Side-chain swaps in a minibinder against ATP synthase subunit epsilon

The target is the epsilon subunit of bacterial F0F1 ATP synthase, part of the enzyme's central rotor. Its binding site spans a face of β-strands, the adjoining loops and a C-terminal helix. The binder has 73 residues in three helices.

Target sequence: MIVRVILPSGILLEQEAAKVVAEAQDGSFCLLPRHIDFAAALVPGILALEEVNGEETFLAVDEGILVKRGAEVLVSTGNAVQGRLGELRHVVSAEFRVTDDRERQARLALDHLEASLVRQIFEWEGRGHA

Starting binder: MKKVAEFLAYVIDKLIEMMGEDPSEKFKEVAENLREQMKVADEAVKDEEKLREIYRLAMRNLAKAYLEALKNQ

Folding the sequences together gives this model.
Amino acid sequence: MIVRVILPSGILLEQEAAKVVAEAQDGSFCLLPRHIDFAAALVPGILALEEVNGEETFLAVDEGILVKRGAEVLVSTGNAVQGRLGELRHVVSAEFRVTDDRERQARLALDHLEASLVRQIFEWEGRGHA
Amino acid sequence: MKKVAEFLAYVIDKLIEMMGEDPSEKFKEVAENLREQMKVADEAVKDEEKLREIYRLAMRNLAKAYLEALKNQ
Repeated sequence: MIVRVILPSGILLEQEAAKVVAEAQDGSFCLLPRHIDFAAALVPGILALEEVNGEETFLAVDEGILVKRGAEVLVSTGNAVQGRLGELRHVVSAEFRVTDDRERQARLALDHLEASLVRQIFEWEGRGHA
Repeated sequence: MKKVAEFLAYVIDKLIEMMGEDPSEKFKEVAENLREQMKVADEAVKDEEKLREIYRLAMRNLAKAYLEALKNQ
């Protein structure tokens, strides 16, 4: 499988993996190359990639989306940090989950942002692009 | 299925048009990945509530990507 981890600023990581482990609201899940097409919303947690040679790559990921289509796995998240597993559990708990007020404010800001995008598109179309 | 994925695709196309003659290649790449993700989600996810959560996250990341692209212009 080819795994891409995608931030709003661009692709953070593109790596071949024989196994992907991630966390959804209803629990952890594992993807292997022969897994059928799949989509899930991710909660803040650890994304683990195992290479064919057995080497592991770990990332802390914020809320996001994981999709598998054939041999491709696409992970979109608002923020991600690659590092050692022990340190990453701290990042998840201290930076992604403990900022509950920031999360609530970010959620409200994103609601406003989505509406702003729709308004900008409407204004663009009103300028003669119908 | 098709309404949310089609709307996301429409939003992406319009945002790219709004960026003008030199759209951010990073934005286009991030947006195309989100378009692909929503297409797969529409086909693979049967639970309507789970699908709507995926859509909200996709729009969230698309909006962030657009703002990042504007900062670099």

All structures and binding effects described here are computed, not measured. Each round applies several swaps together to the parent sequence, the best design so far, so explanations are inferences.

Round 1. The swaps are M18I, L57Q, M59F and L67I. Binder M18 lies against target Q120, I121 and W124, L57 against target A41, G64 and I65, M59 against target E114, and L67 against target L113. The variant behaves as a compromised binder in the prediction and is dropped. The pose shifts: binder F59 spreads along the target helix, but positions 11, 14 and 18 leave target I121. Binder Q57 loses target A41, and its polar amide may suit this hydrophobic patch poorly.

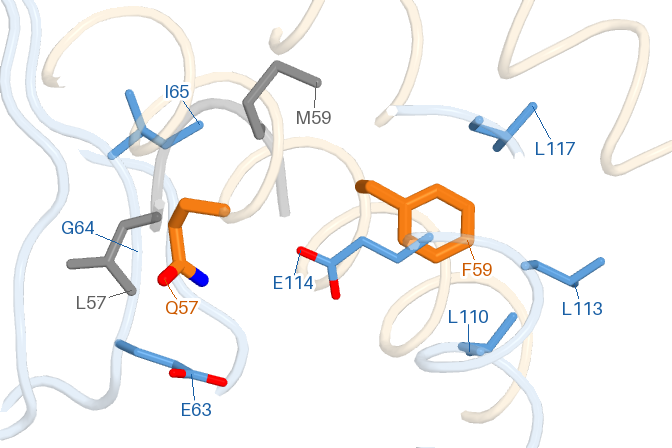
L57Q and M59F with target E63, G64, I65, L110, L113, E114 and L117, showing old side chains in gray, new ones in orange and target residues in blue. Here and below, any dashes link polar atoms that lie close in one sampled model; the text goes by what most predictions agree on, which may be fewer bonds.

Round 2. E17F, L34F and L57P alter binder residues that touch, respectively, target W124, S76 (lightly) and the A41/I65 patch. Against the parent sequence, they are predicted to leave a far poorer binder. No reliable pose emerges. Proline is a plausible cause, since it would disrupt binder helix 3 while removing the leucine's contacts.

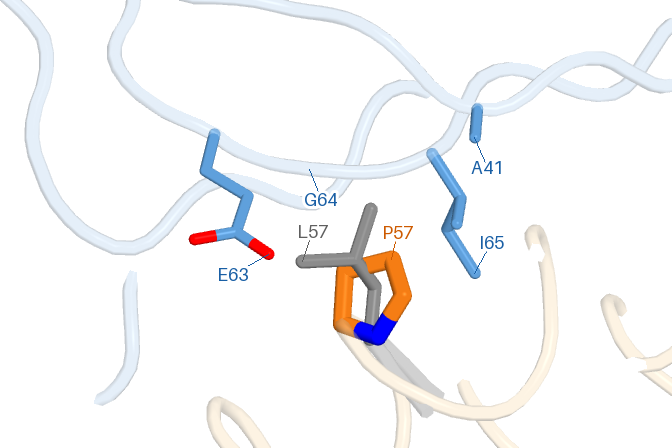
L57P with target A41, E63, G64 and I65.

Round 3. The swaps are L15M, L34M and E36D. Binder L15 rests on target L117 and I121, L34 grazes target S76, and E36 meets target L74 and forms a salt bridge with R69. In terms of binding, the set presumably makes the binder inferior to the parent sequence. Binder M15 only brushes its partners, M34 has none, and the shorter D36 loses the bridge. Later swaps at positions 34 and 36 are tolerated, which casts suspicion on L15M.

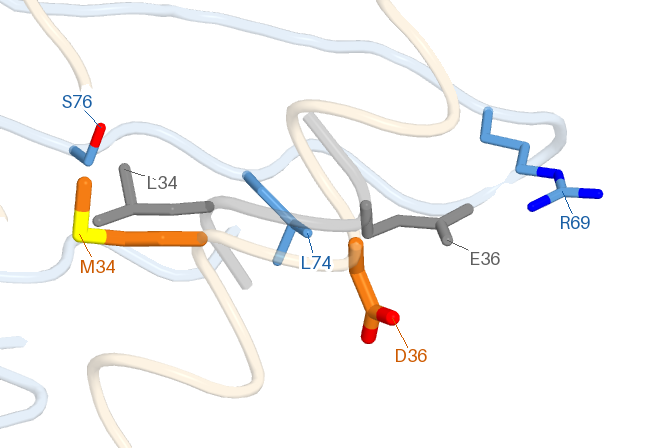
E36D and L34M with target R69, L74 and S76.

Round 4. N33Y, K39E and M59L come together. Binder N33 touches target I6, K39 sits near the like-charged target R69, and M59 contacts target E114. Introducing them raises the predicted affinity, and this variant becomes the parent sequence. Binder Y33 covers target R4, I6, I11 and L74, E39 forms a salt bridge with target R69, and L59 keeps only a glancing contact. Broader coverage of the strands and relief of charge repulsion could both contribute.

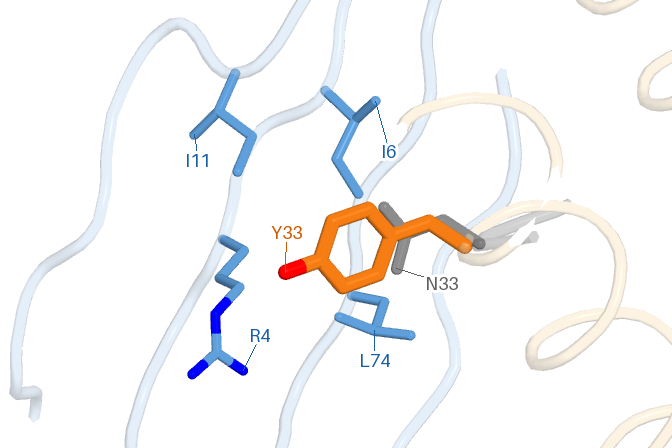
N33Y with target R4, I6, I11 and L74.

Round 5. The swaps are F7W, L34F and A63I. Binder F7 has no lasting partner, L34 skims target S76, and A63 touches target L113. When introduced, they impair modelled binding and are not kept. Binder W7 reaches target L117, I121 and W124, F34 meets target S76, and I63 adds target L110. However, binder V30 leaves target I6 and the E39 salt bridge disappears, so added bulk may unsettle the fit on the strands.

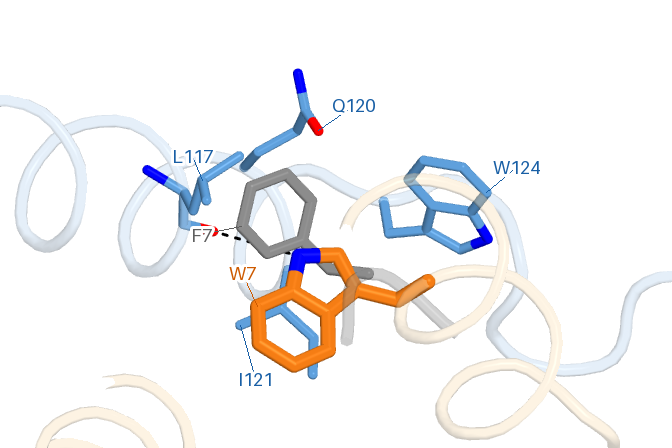
F7W with target L117, Q120, I121 and W124.

Round 6. M18F, Q37W, A41W and L67F all install aromatic rings. Binder M18 touches target I121 and W124, A41 grazes target A39, and L67 meets target L113. Binder Q37 lies against target I65, V67 and L74, hydrogen-bonding to S76 and the backbone of I65 and L74. The complex is likely far looser than with the parent sequence. The binder cannot be placed with confidence, perhaps because tryptophan crowds the strands and cannot reproduce glutamine's bonds.

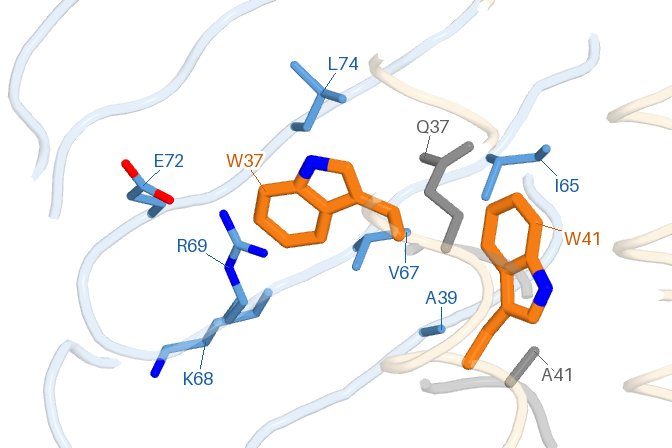
Q37W and A41W with target A39, I65, V67, R69 and L74.

Round 7. The swaps are K14I, E36W, E53L and L67I. Binder K14 contacts target I121 and pairs with E125, E36 pairs with target R69, E53 brushes target A41, and L67 touches target L113. The variant is predicted to behave equivalently to the parent sequence, which stays. Binder I14 meets target I121 and W124, W36 covers target V67, R69, E72 and L74, L53 settles against target A41, and I67 keeps its partner. New packing may offset the lost salt bridges.

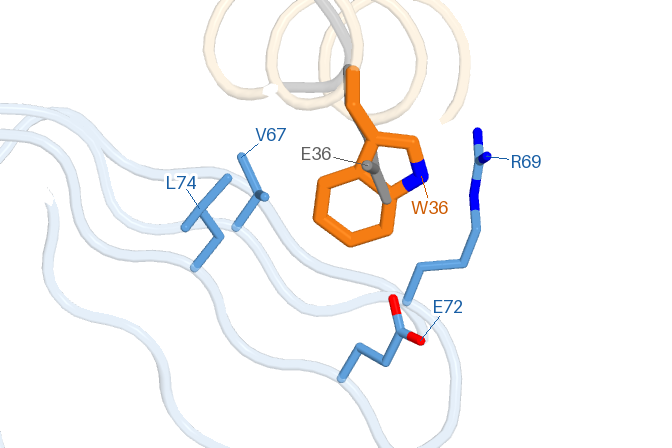
E36W with target V67, R69, E72 and L74.

Round 8. The swaps are K14R, K64W, A65V and Y66F. Binder K14 contacts target I121 and E125, K64 and A65 both touch target P8, K64 also reaches target L110, and Y66 meets target L117. Against the parent sequence, the set is expected to leave a much poorer binder. Binder R14 and F66 detach, while W64 and V65 keep their partners. Both of those positions accept other detaching or trimming swaps elsewhere, so crowding at target P8 is a candidate, though the contacts do not show it.

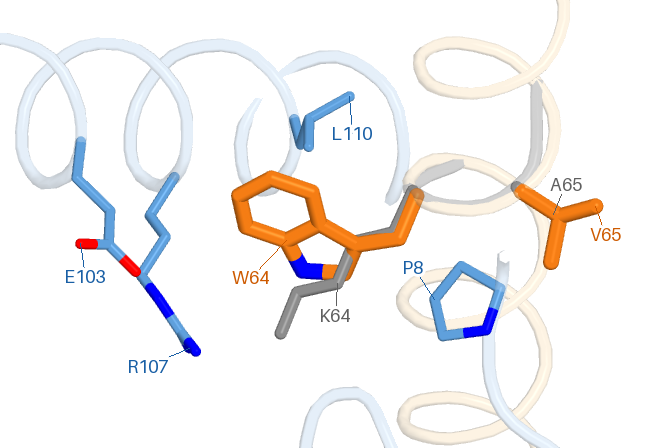
K64W and A65V with target P8, E103, R107 and L110.

Round 9. The swaps are Q37H, E39Y, L57S and N61D. Binder Q37 hydrogen-bonds to the target strands, E39 pairs with target R69, L57 touches target A41, E63 and I65, and N61 meets target T77. In terms of binding, the variant is presumably far inferior to the parent sequence. It yields no trustworthy pose. Losing the glutamine's bonds and the leucine's hydrophobic surface together may undermine the centre of the interface.

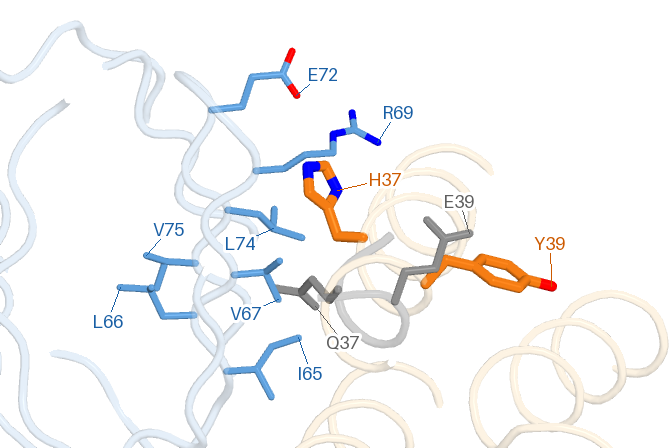
Q37H and E39Y with target I65, V67, R69, E72 and L74.

Round 10. The swaps are V11A, R60E, Y66V and E68V. Binder V11 grazes target I121, R60 forms salt bridges with target E63 and E114, Y66 touches target L117, and E68 touches target S9. Introducing them leaves predicted affinity about level, and the parent sequence is retained. Binder A11 brushes target L117, V66 loses contact, and V68 adds target P8. Binder E60 sits near the like-charged target E63 but pairs with target R107, so this mixed surface may accommodate either charge.

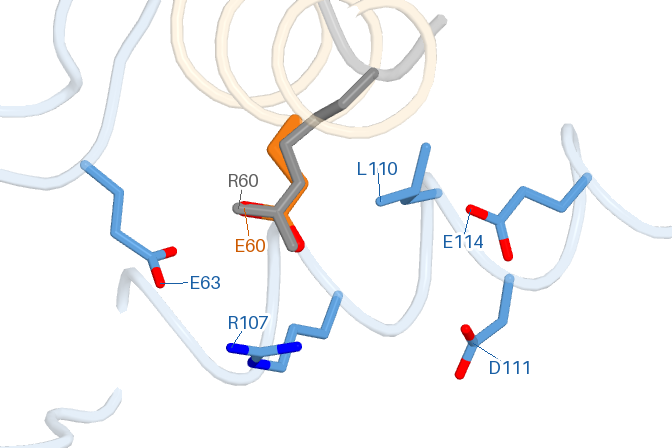
R60E with target E63, R107, L110, D111 and E114.

Round 11. The swaps are F7Q, Y10E, K14A and A44T. Binder F7 lacks a stable partner, Y10 and K14 make polar contacts with target E125, K14 also touches target I121, and A44 meets target F38. When introduced, they improve predicted binding, and the variant becomes the parent sequence. Binder T44 extends to target D37, while Q7 stays free, E10 skims target F122 and A14 touches target E125. Threonine's added reach may help, but the contacts do not explain the gain well, given the polar bonds lost.

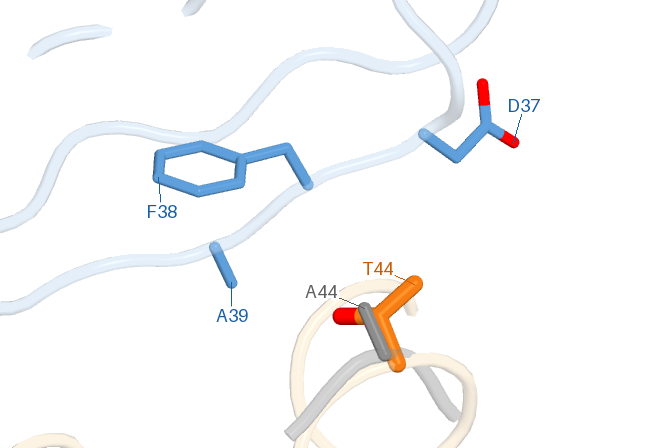
A44T with target D37, F38 and A39.

Round 12. Q37Y, E43D and T44Y replace the binder's hydrogen-bonding glutamine, a glutamate grazing target R69, and the threonine against target D37 and F38. The resulting complex is likely much looser than with the parent sequence. Binder Y37 hydrogen-bonds to target E72 instead of the strand backbone and S76. Binder D43 makes no contact, Y44 loses target F38, and the E39 salt bridge breaks. A ring at position 37 again seems a poor substitute for an amide.

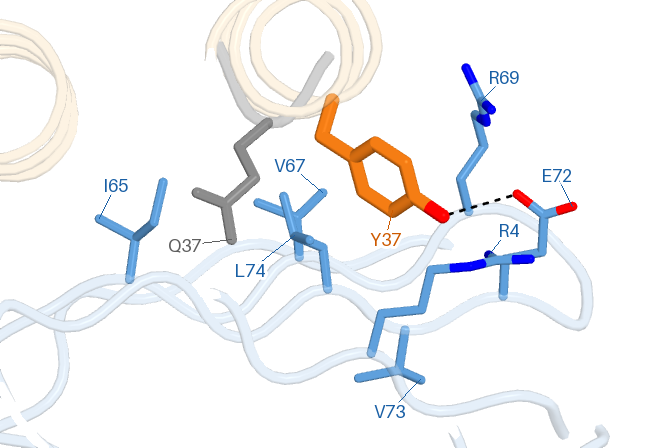
Q37Y with target I65, V67, R69, E72 and L74.

Round 13. The swaps are E29K, L34M and E39D. Binder E29 touches target I11, L34 brushes target S76, and E39 pairs with target R69. The variant behaves, by computation, much like the parent sequence, which stays. Binder K29 and D39 retain only faint contacts, and M34 has none. The position 39 salt bridge thus appears dispensable, at least while an acidic residue remains.

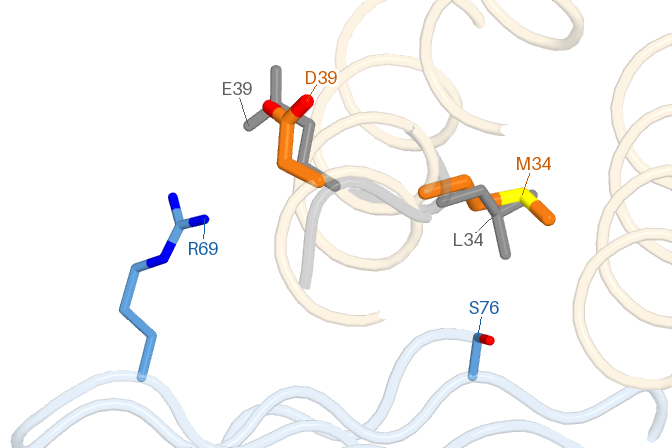
E39D and L34M with target R69 and S76.

Round 14. The swaps are L15V, V45G, R56K and Y66D. Binder L15 rests on target L117 and I121, V45 touches target A39, R56 skims target D111, and Y66 has no consistent partner. Against the parent sequence, they are predicted to leave a far poorer binder. No dependable pose is found. Valine and glycine remove hydrophobic surface at separate parts of the site, which may explain the loss.

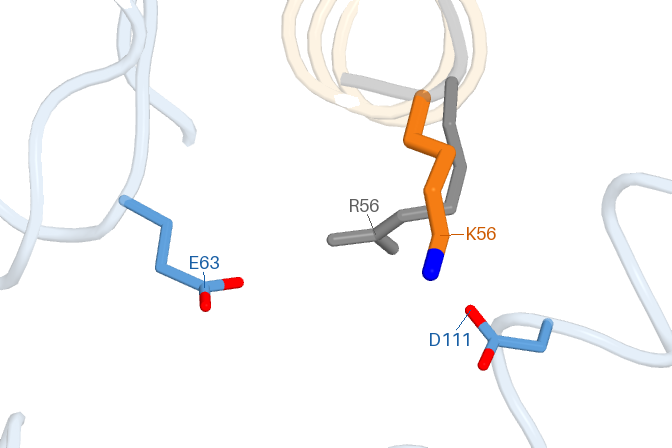
R56K with target E63 and D111.

Round 15. E29Q, A41P and R56Q alter binder residues that touch target I11 and, lightly, target A39 and D111. In terms of binding, they presumably make the binder far inferior to the parent sequence. The pose changes: binder Q29 ends up near target I121, P41 is out of contact, and Q56 hydrogen-bonds to the backbone of target E63 and G78. Proline may distort binder helix 2, which carries many of the strand contacts.

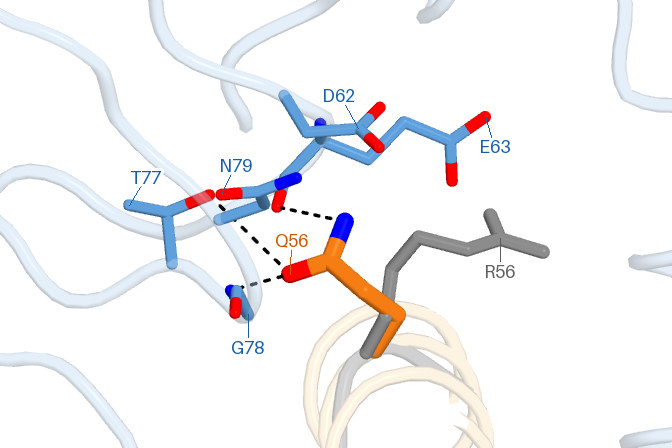
R56Q with target D62, E63, T77, G78 and N79.

Round 16. The swaps are K26D, E36M and A63E. Binder K26 grazes target S9 and A63 grazes target E114, while E36 touches target L74 and pairs with R69 close to the acidic E72. Introducing them keeps predicted affinity about the same, so the parent sequence stands. Binder D26 is free, M36 retains target L74, and binder E63 reaches target L113 and L117. Methionine gives up both an attraction and a repulsion, which may roughly cancel.

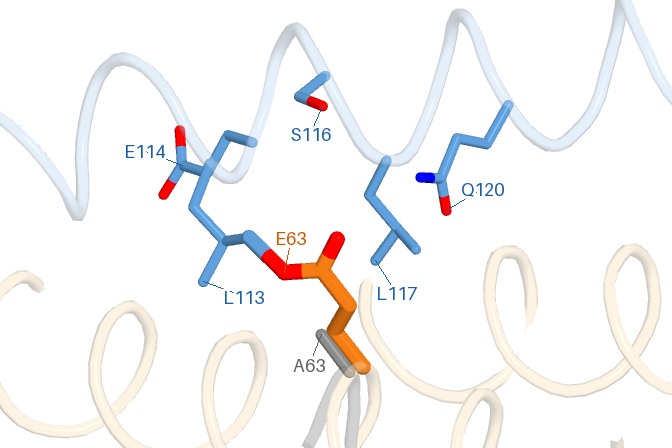
A63E with target L113, E114, S116, L117 and Q120.

The best design is that of round 11, combining N33Y, K39E and M59L with F7Q, Y10E, K14A and A44T. It is predicted to bind far better than the starting binder, with a confidently modelled interface.

Final binder: MKKVAEQLAEVIDALIEMMGEDPSEKFKEVAEYLREQMEVADETVKDEEKLREIYRLALRNLAKAYLEALKNQ

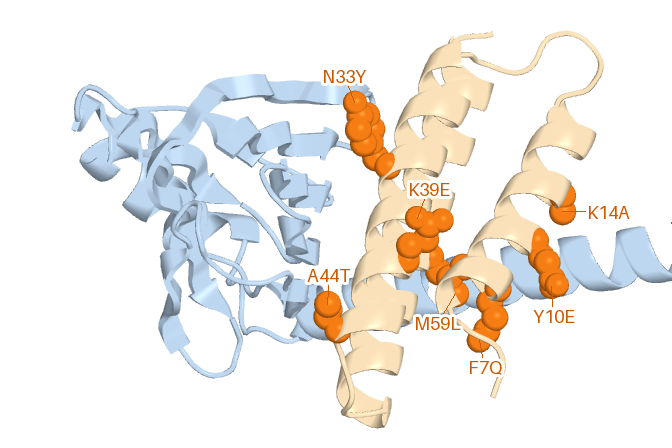
The whole final complex, with the target in pale blue, the binder in pale orange and side chains that differ from the start as orange spheres.

The predictions favor a binder anchored on the target's strands. Binder position 37 appears to need glutamine, whose amide bonds to target S76 and the backbone of I65 and L74. Around it, the favored design has tyrosine at 33 over target I6, I11 and L74, and aliphatic V40, I54 and L57 over target V67, I65 and A41. Binder T44 and V45 cover target F38 and A39, while L15 and M18 hold the hydrophobic face of the target helix around I121.

An acidic residue at binder position 39 suits target R69, although individual salt bridges seem replaceable, and positions 36 and 60 accept quite different chemistry. The predictions disfavor sets that put rings at 37, replace L15 or L57, add proline within a helix, or enlarge the residues beside target P8. Because swaps always come in groups, these preferences describe recurring or plausible patterns and not isolated effects.